A single histidine, set in a helix among an arginine, an isoleucine and two lysines, marks the site considered here on the iron-sulfur cluster insertion protein ErpA from Alphaproteobacteria. The site also takes in neighbouring strands and loops. The binder is a nanobody of 125 residues, numbered sequentially along its chain. All structures and binding outcomes below are computer predictions, and none has been measured.

Target sequence: MVKISFDLPTEEQKTETASTQQLLLTERAAKRILHIMQKKDEDHLQLRLSVQGGGCSGYSYIFKLTTEQKADDIIIQHESTPDAKVVVDPMSFNYLKGSTIDFEETLEVSQFVVNNPNATSSCGCGSSFSL

Starting nanobody: DVQLVESGGGSVQAGGSLRLSCAASGKTSDFFMMGWFRQAPGKEREGVAAGELIDGRTYYADSVKGRFTVSLDNAENTVYLQMNSLKPEDTALYYCAASDLPGAYPGDSSGYDYWGQGTQVTVSS

Computed backbone of the complex, before any changes:
Amino acid sequence: MVKISFDLPTEEQKTETASTQQLLLTERAAKRILHIMQKKDEDHLQLRLSVQGGGCSGYSYIFKLTTEQKADDIIIQHESTPDAKVVVDPMSFNYLKGSTIDFEETLEVSQFVVNNPNATSSCGCGSSFSL
Amino acid sequence: DVQLVESGGGSVQAGGSLRLSCAASGKTSDFFMMGWFRQAPGKEREGVAAGELIDGRTYYADSVKGRFTVSLDNAENTVYLQMNSLKPEDTALYYCAASDLPGAYPGDSSGYDYWGQGTQVTVSS
Repeated sequence: MVKISFDLPTEEQKTETASTQQLLLTERAAKRILHIMQKKDEDHLQLRLSVQGGGCSGYSYIFKLTTEQKADDIIIQHESTPDAKVVVDPMSFNYLKGSTIDFEETLEVSQFVVNNPNATSSCGCGSSFSL
Repeated sequence: DVQLVESGGGSVQAGGSLRLSCAASGKTSDFFMMGWFRQAPGKEREGVAAGELIDGRTYYADSVKGRFTVSLDNAENTVYLQMNSLKPEDTALYYCAASDLPGAYPGDSSGYDYWGQGTQVTVSS
């Protein structure tokens, strides 16, 4: 039996039976989501992260804003900014477990990134990886 | 339904200047980034410059840094590309593009969902 918990909105530090331990959201990325929500004056926006087949390395990460949440979505938050939410469908979550969602801002780039220790390669086209 | 319409292209001698404009219409409030791409015949389309609409950050390809300036007029839903010190290598069809994807990489054309038809820039020796 799969032990999946759909959750209490604020609990990032439950035991390892909670899914939040397997896919993390950094404070920096959560603050960026909150900033976007504030700039757009949309307090129901969530960041959807999906994994799709395709791309140079076999899979791609896709980020989209949405107000829709499905019953089986996994919700990822950072405790310091609980209003900022990432939602992930269960199939995509299987490719993402062990990963960290971060936000990269340098002189050259401003983007959400996935740091996936399970990825064996990436390509020069950006958001692609293989397992 | 979103439309992007470029203008300002033309022919100029090397060392000259042009200013491109791109007017966006339709549902533009969701945009996160607007930018410029170019494609010379027989070459891949490449990113030139982009402006991020949340905080106004700008990004440039190395080949155009210091010569090109992107600017945004949110009130008019318009992005501009001021091109100075033009070189024959800048000859290309220039496209305006917009993204409603948060965190789209500025130079990655796959992150842009909306495209204009392009305006030709020709720089003669």

The starting design, which the model cannot place reliably on ErpA, is the best design so far until a mutant improves on it. Every mutation is in the nanobody.

## Mutant 1: CDR1 and CDR2

The combination p.Ser29Glu/p.Asp55Glu/p.Tyr59His is predicted to bind more weakly than the starting design. It adds an acid to CDR1, lengthens one in CDR2 and swaps a tyrosine for a smaller ring. Neither design has a dependable pose, so contacts cannot explain the loss, and no single mutation can be blamed.

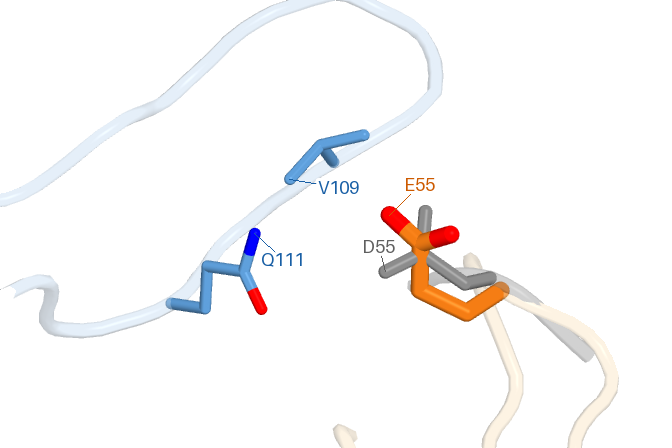
Close-up of p.Asp55Glu with the old binder laid onto the new pose, showing the old side chain in gray, the new one in orange and target Val109 and Gln111 in blue. The close-ups each come from a single predicted structure, whose polar contacts are dashed; only those that persist from model to model count as bonds in the text.

## Mutant 2: position 108

With p.Asp108Ser, predicted binding is essentially unchanged. The CDR3 acid, which has no trustworthy placement, becomes a small neutral residue that only grazes target Cys125. So light a touch probably adds little, and the mutation is not kept.

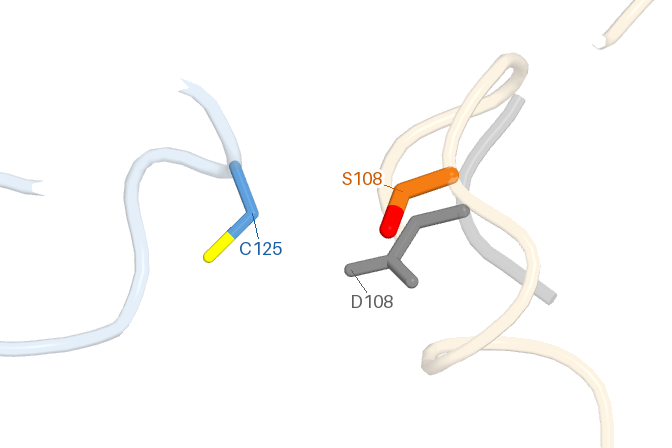
Close-up of p.Asp108Ser with target Cys125.

## Mutant 3: position 101

The p.Leu101Trp mutant is predicted to bind more weakly. Tryptophan gives CDR3 a much larger hydrophobic surface, but the nanobody still finds no convincing position on ErpA. There are no reliable contacts to account for the decline.

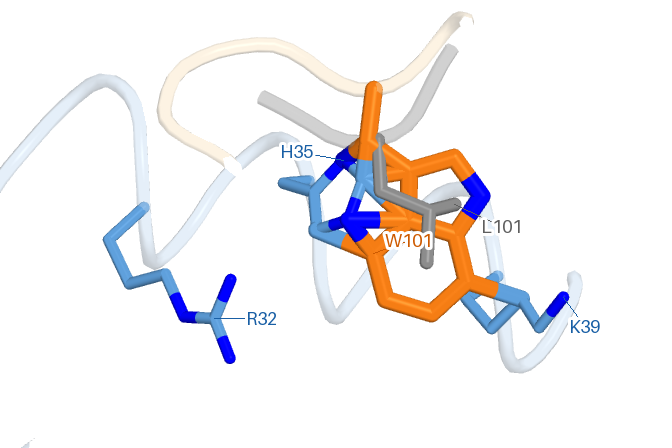
Close-up of p.Leu101Trp with target Arg32, His35 and Lys39, the old binder laid onto the new pose.

## Mutant 4: position 106

Weaker binding is predicted for p.Pro106Glu. It exchanges a rigid proline in CDR3 for a flexible, negatively charged residue. The pose is uncertain before and after, leaving the cause open.

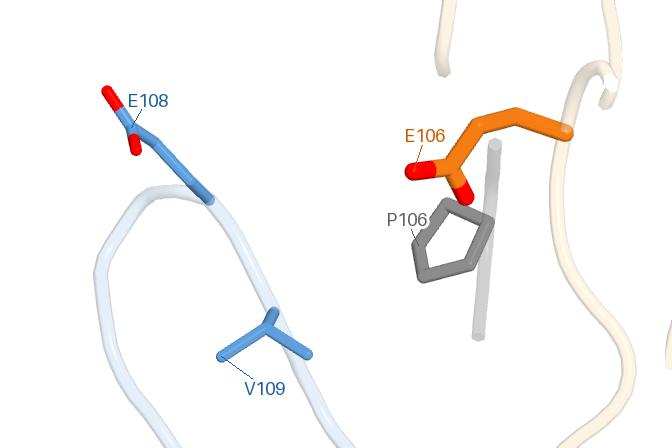
Close-up of p.Pro106Glu with target Glu108 and Val109.

## Mutant 5: CDR2 and CDR3

Together, p.Ile54Val/p.Gly103Thr/p.Tyr105Leu weaken predicted binding. They shorten an aliphatic side chain in CDR2, while CDR3 loses a flexible glycine and an aromatic ring. The complex remains ill defined, and the result says little about any of these mutations alone.

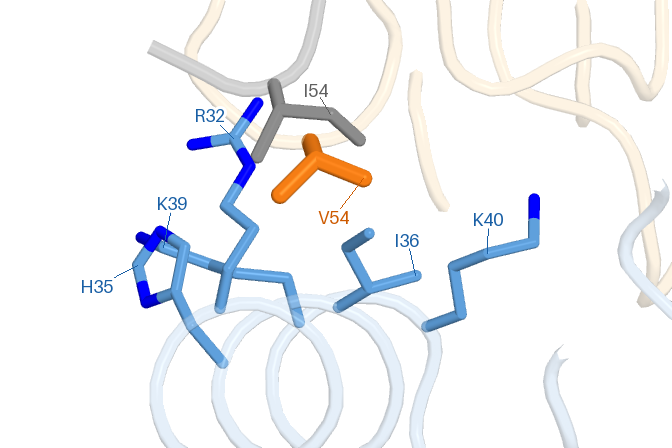
Close-up of p.Ile54Val with target Arg32, His35, Ile36, Lys39 and Lys40.

## Mutant 6: position 57

A nanobody carrying p.Arg57Tyr is expected to bind more weakly. CDR2 gives up a positive charge for an aromatic ring. Since neither version docks with confidence, the loss cannot be traced to a contact.

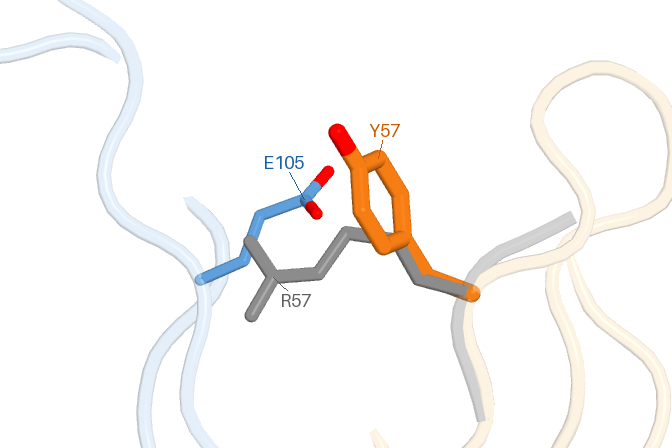
Close-up of p.Arg57Tyr with target Glu105, the old binder laid onto the new pose.

## Mutant 7: position 32

For p.Phe32Trp, the prediction is weaker binding. Enlarging this CDR1 ring does not settle the nanobody onto the target, so the structures offer no explanation. The starting design remains the best design so far.

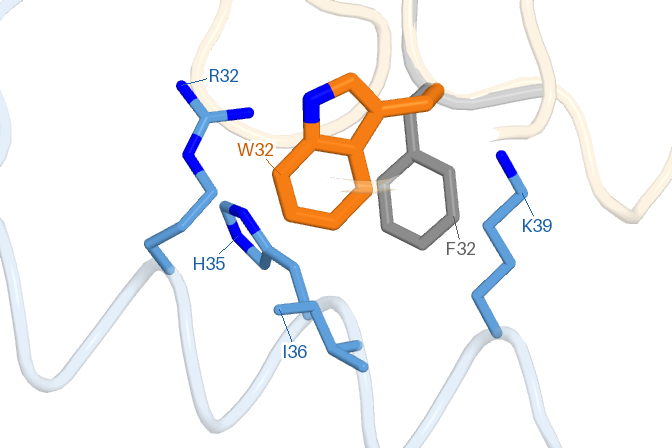
Close-up of p.Phe32Trp with target Arg32, His35, Ile36 and Lys39, the old binder laid onto the new pose.

## Mutant 8: position 102

The p.Pro102Val mutant is predicted to bind far more tightly. Where the proline version has no dependable pose, Val102 in CDR3 nestles against target Leu47, Phe63, Lys64, Leu65 and Phe112, and its backbone forms a hydrogen bond with the backbone of Phe63. Nearby, nanobody Asp100 makes a similar backbone bond with target Leu65.

The chemistry suggests why. Proline has no amide hydrogen to donate and restricts the shape of the backbone. Valine has that hydrogen, favors an extended conformation and carries a compact hydrophobic side chain. It probably lets CDR3 pair with the edge of the target strand while covering the nonpolar patch beside it. This mutant becomes the best design so far.

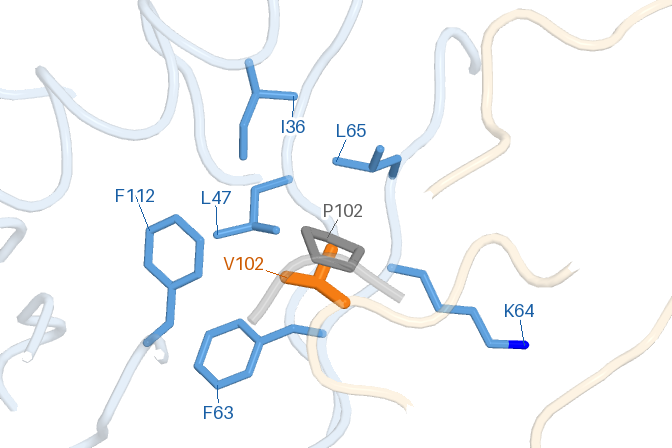
Close-up of p.Pro102Val with target Ile36, Leu47, Phe63, Lys64, Leu65 and Phe112.

## Mutant 9: CDR2 and CDR3

Predicted binding is far weaker with p.Ile54Asp/p.Asp100Val/p.Val102Tyr. In the best design so far, nanobody Ile54 rests on target Ile36, Lys39 and Lys40, Asp100 lies against target Lys64 and bonds to the Leu65 backbone, and Val102 covers the hydrophobic patch. The mutant has no reliable pose at all.

A charge at 54, a lost acid at 100 or a bulky ring at 102 could each be harmful, but their effects cannot be separated. None is carried forward.

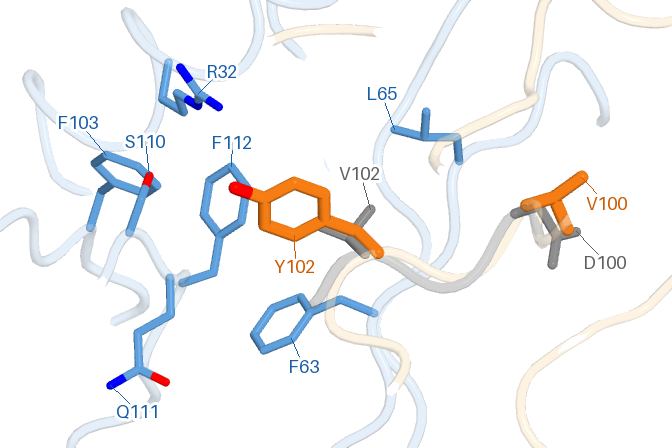
Close-up of p.Val102Tyr and p.Asp100Val with target Phe63, Leu65, Phe112 and nearby residues, the mutant laid onto the earlier design's pose.

## Mutant 10: position 103

Introducing p.Gly103Thr leaves predicted binding about where it was. The CDR3 glycine has no consistent contact with ErpA, whereas threonine reaches target Phe63. At the same time, nanobody Val102 loses touch with target Leu47. The gain and loss may cancel, and glycine stays.

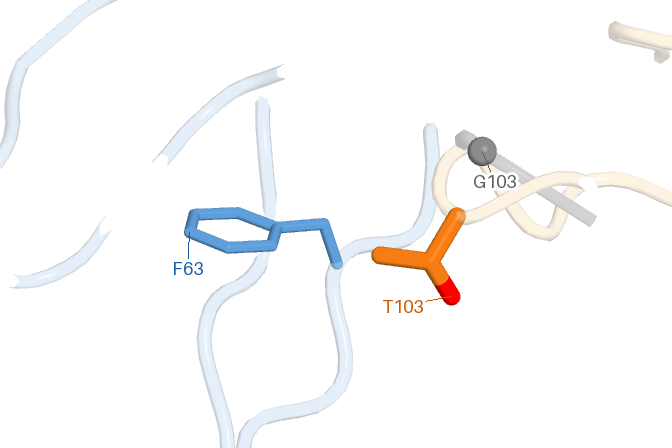
Close-up of p.Gly103Thr with target Phe63.

## Mutant 11: position 30

The p.Asp30Leu mutant is predicted to bind about as tightly as the best design so far. Asp30 in CDR1 lies against target Leu65 and Thr66 and forms a hydrogen bond with the Thr67 backbone. Leucine keeps the packing but cannot make that bond, and nanobody Asp55 now sits near the like charge of target Glu105. The bond appears dispensable, but a hydrophobic replacement brings no net benefit and is not kept.

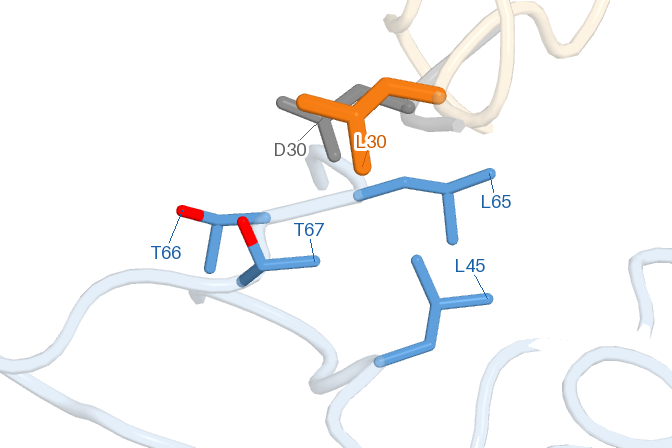
Close-up of p.Asp30Leu with target Leu45, Leu65, Thr66 and Thr67.

## Mutant 12: position 55

Far weaker binding is predicted for p.Asp55Trp. Asp55 in CDR2 forms a salt bridge with target Arg32 and a hydrogen bond with His35, both on the helix. Tryptophan gives these up and lies instead against target Ile36, Phe103 and Phe112, while nanobody Val102 loses its contact with target Lys64.

The added hydrophobic packing seems a poor substitute for a short acid facing a basic helix. The large ring may also disturb the fit of CDR3. Asp55 is retained.

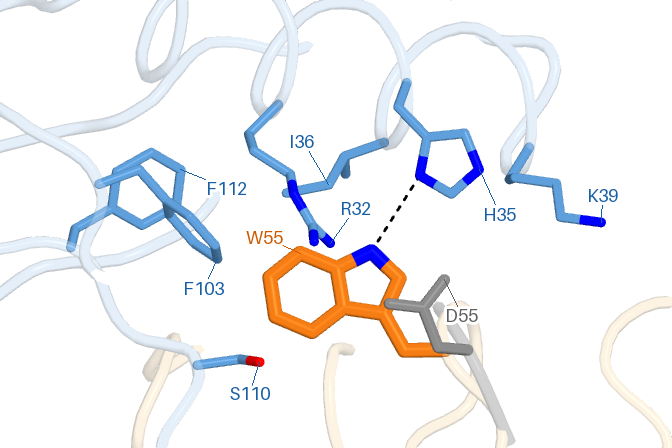
Close-up of p.Asp55Trp with target Arg32, His35, Ile36, Phe103 and Phe112 among the residues drawn.

## Mutant 13: position 54

With p.Ile54Tyr, the nanobody is predicted to bind more weakly. Tyrosine keeps the isoleucine's contacts with target Ile36, Lys39 and Lys40, extends to Arg32 and His35, and forms a hydrogen bond with Arg32. Elsewhere, nanobody Asp30 gains a hydrogen bond to target Thr67, and Asp100 a salt bridge with target Lys64.

These added contacts do not explain the decline. The ring may simply be too large to sit comfortably on the helix, and the mutation is dropped.

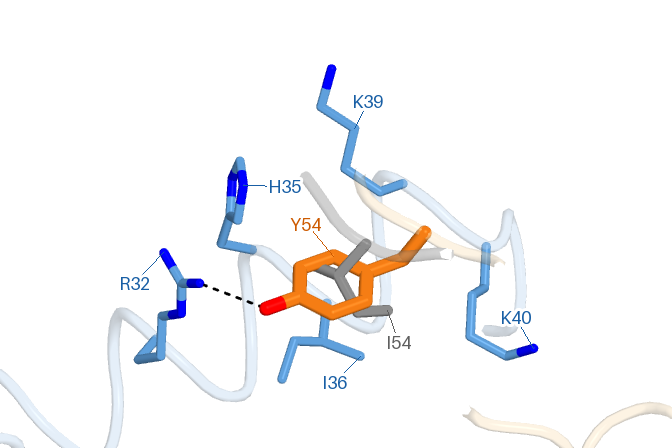
Close-up of p.Ile54Tyr with target Arg32, His35, Ile36, Lys39 and Lys40.

## Mutant 14: position 54

The p.Ile54Arg mutant is expected to bind far more weakly. The isoleucine's packing on the helix gives way to a complex that can no longer be placed with confidence. Arginine would bring a long, positive side chain close to target Arg32, Lys39 and Lys40, so both repulsion and crowding are plausible. Along with the tyrosine result, this suggests that the position suits a compact, nonpolar residue.

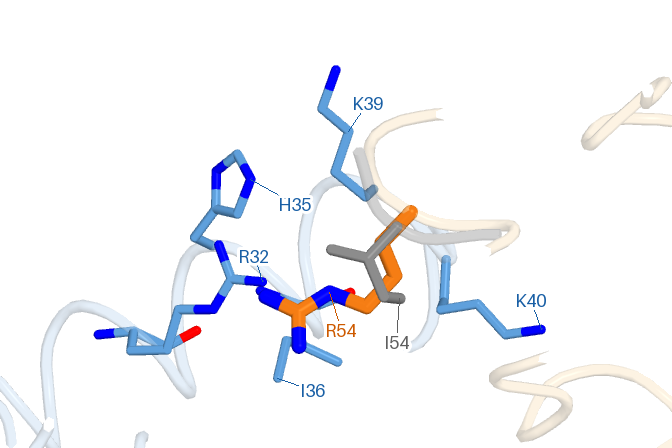
Close-up of p.Ile54Arg with target Arg32, His35, Ile36, Lys39 and Lys40, the mutant laid onto the earlier design's pose.

## Mutant 15: position 30

Tighter binding is predicted for p.Asp30Asn, which becomes the best design so far. Asparagine packs against target Leu65 and Thr66 as aspartate does, but the hydrogen bond to the Thr67 backbone is gone, so the contacts do not account for the gain.

Removing a negative charge may help near the acidic target residues Glu42 and Glu68. Leucine also removes that charge without a predicted benefit, however, so asparagine's polarity or shape probably matters too.

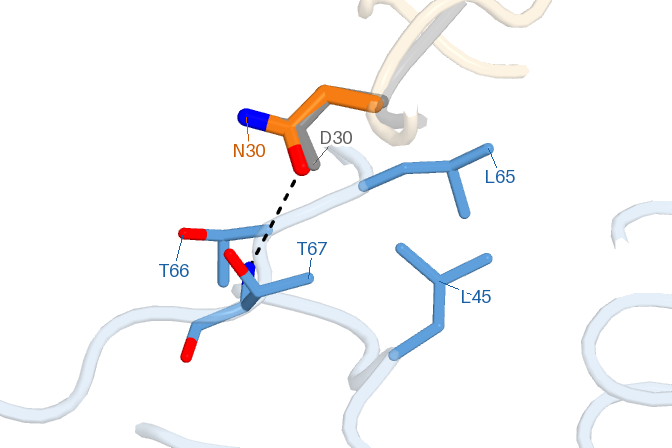
Close-up of p.Asp30Asn with target Leu45, Leu65, Thr66 and Thr67.

## Mutant 16: CDR2 and CDR3

The combination p.Ile54Val/p.Leu101Ile/p.Ser110Arg is predicted to bind more tightly and is carried forward. Val54 keeps the isoleucine's contacts with target Ile36, Lys39 and Lys40, and Ile101 lies against target Lys64 just as leucine does. Nanobody residue 110 makes no lasting contact as either serine or arginine. Meanwhile, Asn30 loses its packing on target Thr66, and Val102 its packing on target Phe63 and Lys64.

The contacts give no clear reason for the improvement, and no single mutation can take the credit. The p.Ile54Val mutation also appears in mutant 5, with the opposite outcome, but there it has different partners and proline still occupies position 102.

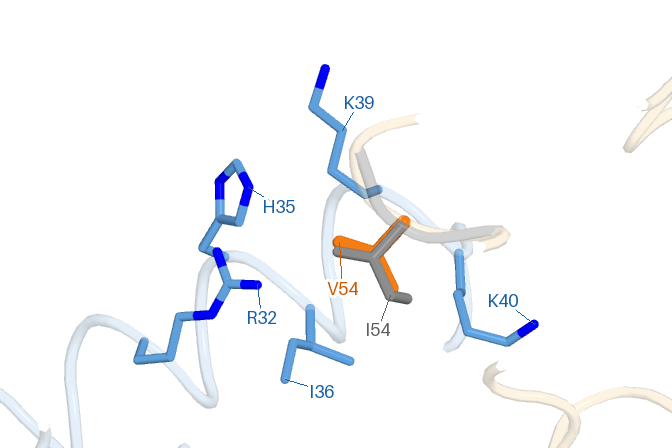
Close-up of p.Ile54Val with target Arg32, His35, Ile36, Lys39 and Lys40.

## The resulting design

The best design overall is mutant 16, which differs from the start by p.Asp30Asn/p.Ile54Val/p.Leu101Ile/p.Pro102Val/p.Ser110Arg. It is predicted to bind far more tightly than the starting nanobody, and its interface is modelled with confidence.

Final nanobody: DVQLVESGGGSVQAGGSLRLSCAASGKTSNFFMMGWFRQAPGKEREGVAAGELVDGRTYYADSVKGRFTVSLDNAENTVYLQMNSLKPEDTALYYCAASDIVGAYPGDSRGYDYWGQGTQVTVSS

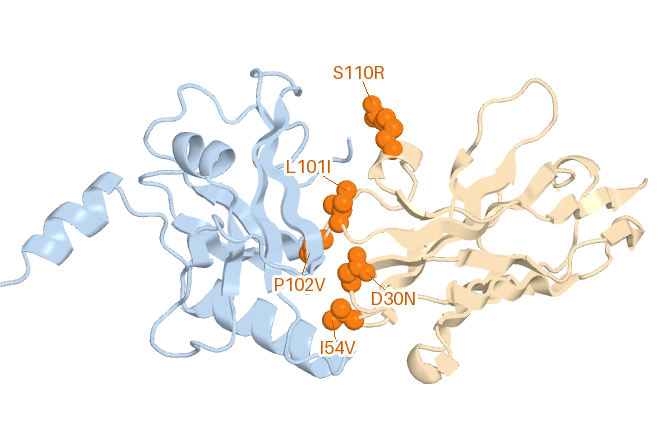
The whole final complex, with the target in pale blue, the binder in pale orange and the side chains that differ from the start as orange spheres.

## What ErpA wants from a binder

The predictions chiefly favor a CDR3 that pairs with the target strand, with backbone hydrogen bonds from nanobody Asp100 to target Leu65 and from Val102 to target Phe63. Position 102 suits a compact hydrophobic residue with a free backbone amide, resting on target Leu47, Leu65 and Phe112. Nanobody Asp100 and Ile101 pack against target Lys64, which also forms a salt bridge with nanobody Asp113.

On the target helix, they favor a small aliphatic side chain at nanobody position 54, against Ile36, Lys39 and Lys40, and a short acid at 55, facing Arg32 and His35.

In CDR1, neutral, polar asparagine is preferred at 30, and both it and Phe32 lie against target Leu65. Nanobody Lys27 forms a salt bridge with target Glu68, Ser29 touches target Glu42, and Phe31 makes a backbone hydrogen bond with target Lys40, although the mutants do not isolate what these contacts contribute.

The predictions argue against proline at 102, tyrosine or arginine at 54, and tryptophan in place of the acid at 55. At this site, backbone pairing and well-matched size and charge appear to matter more than extra contacts from larger side chains.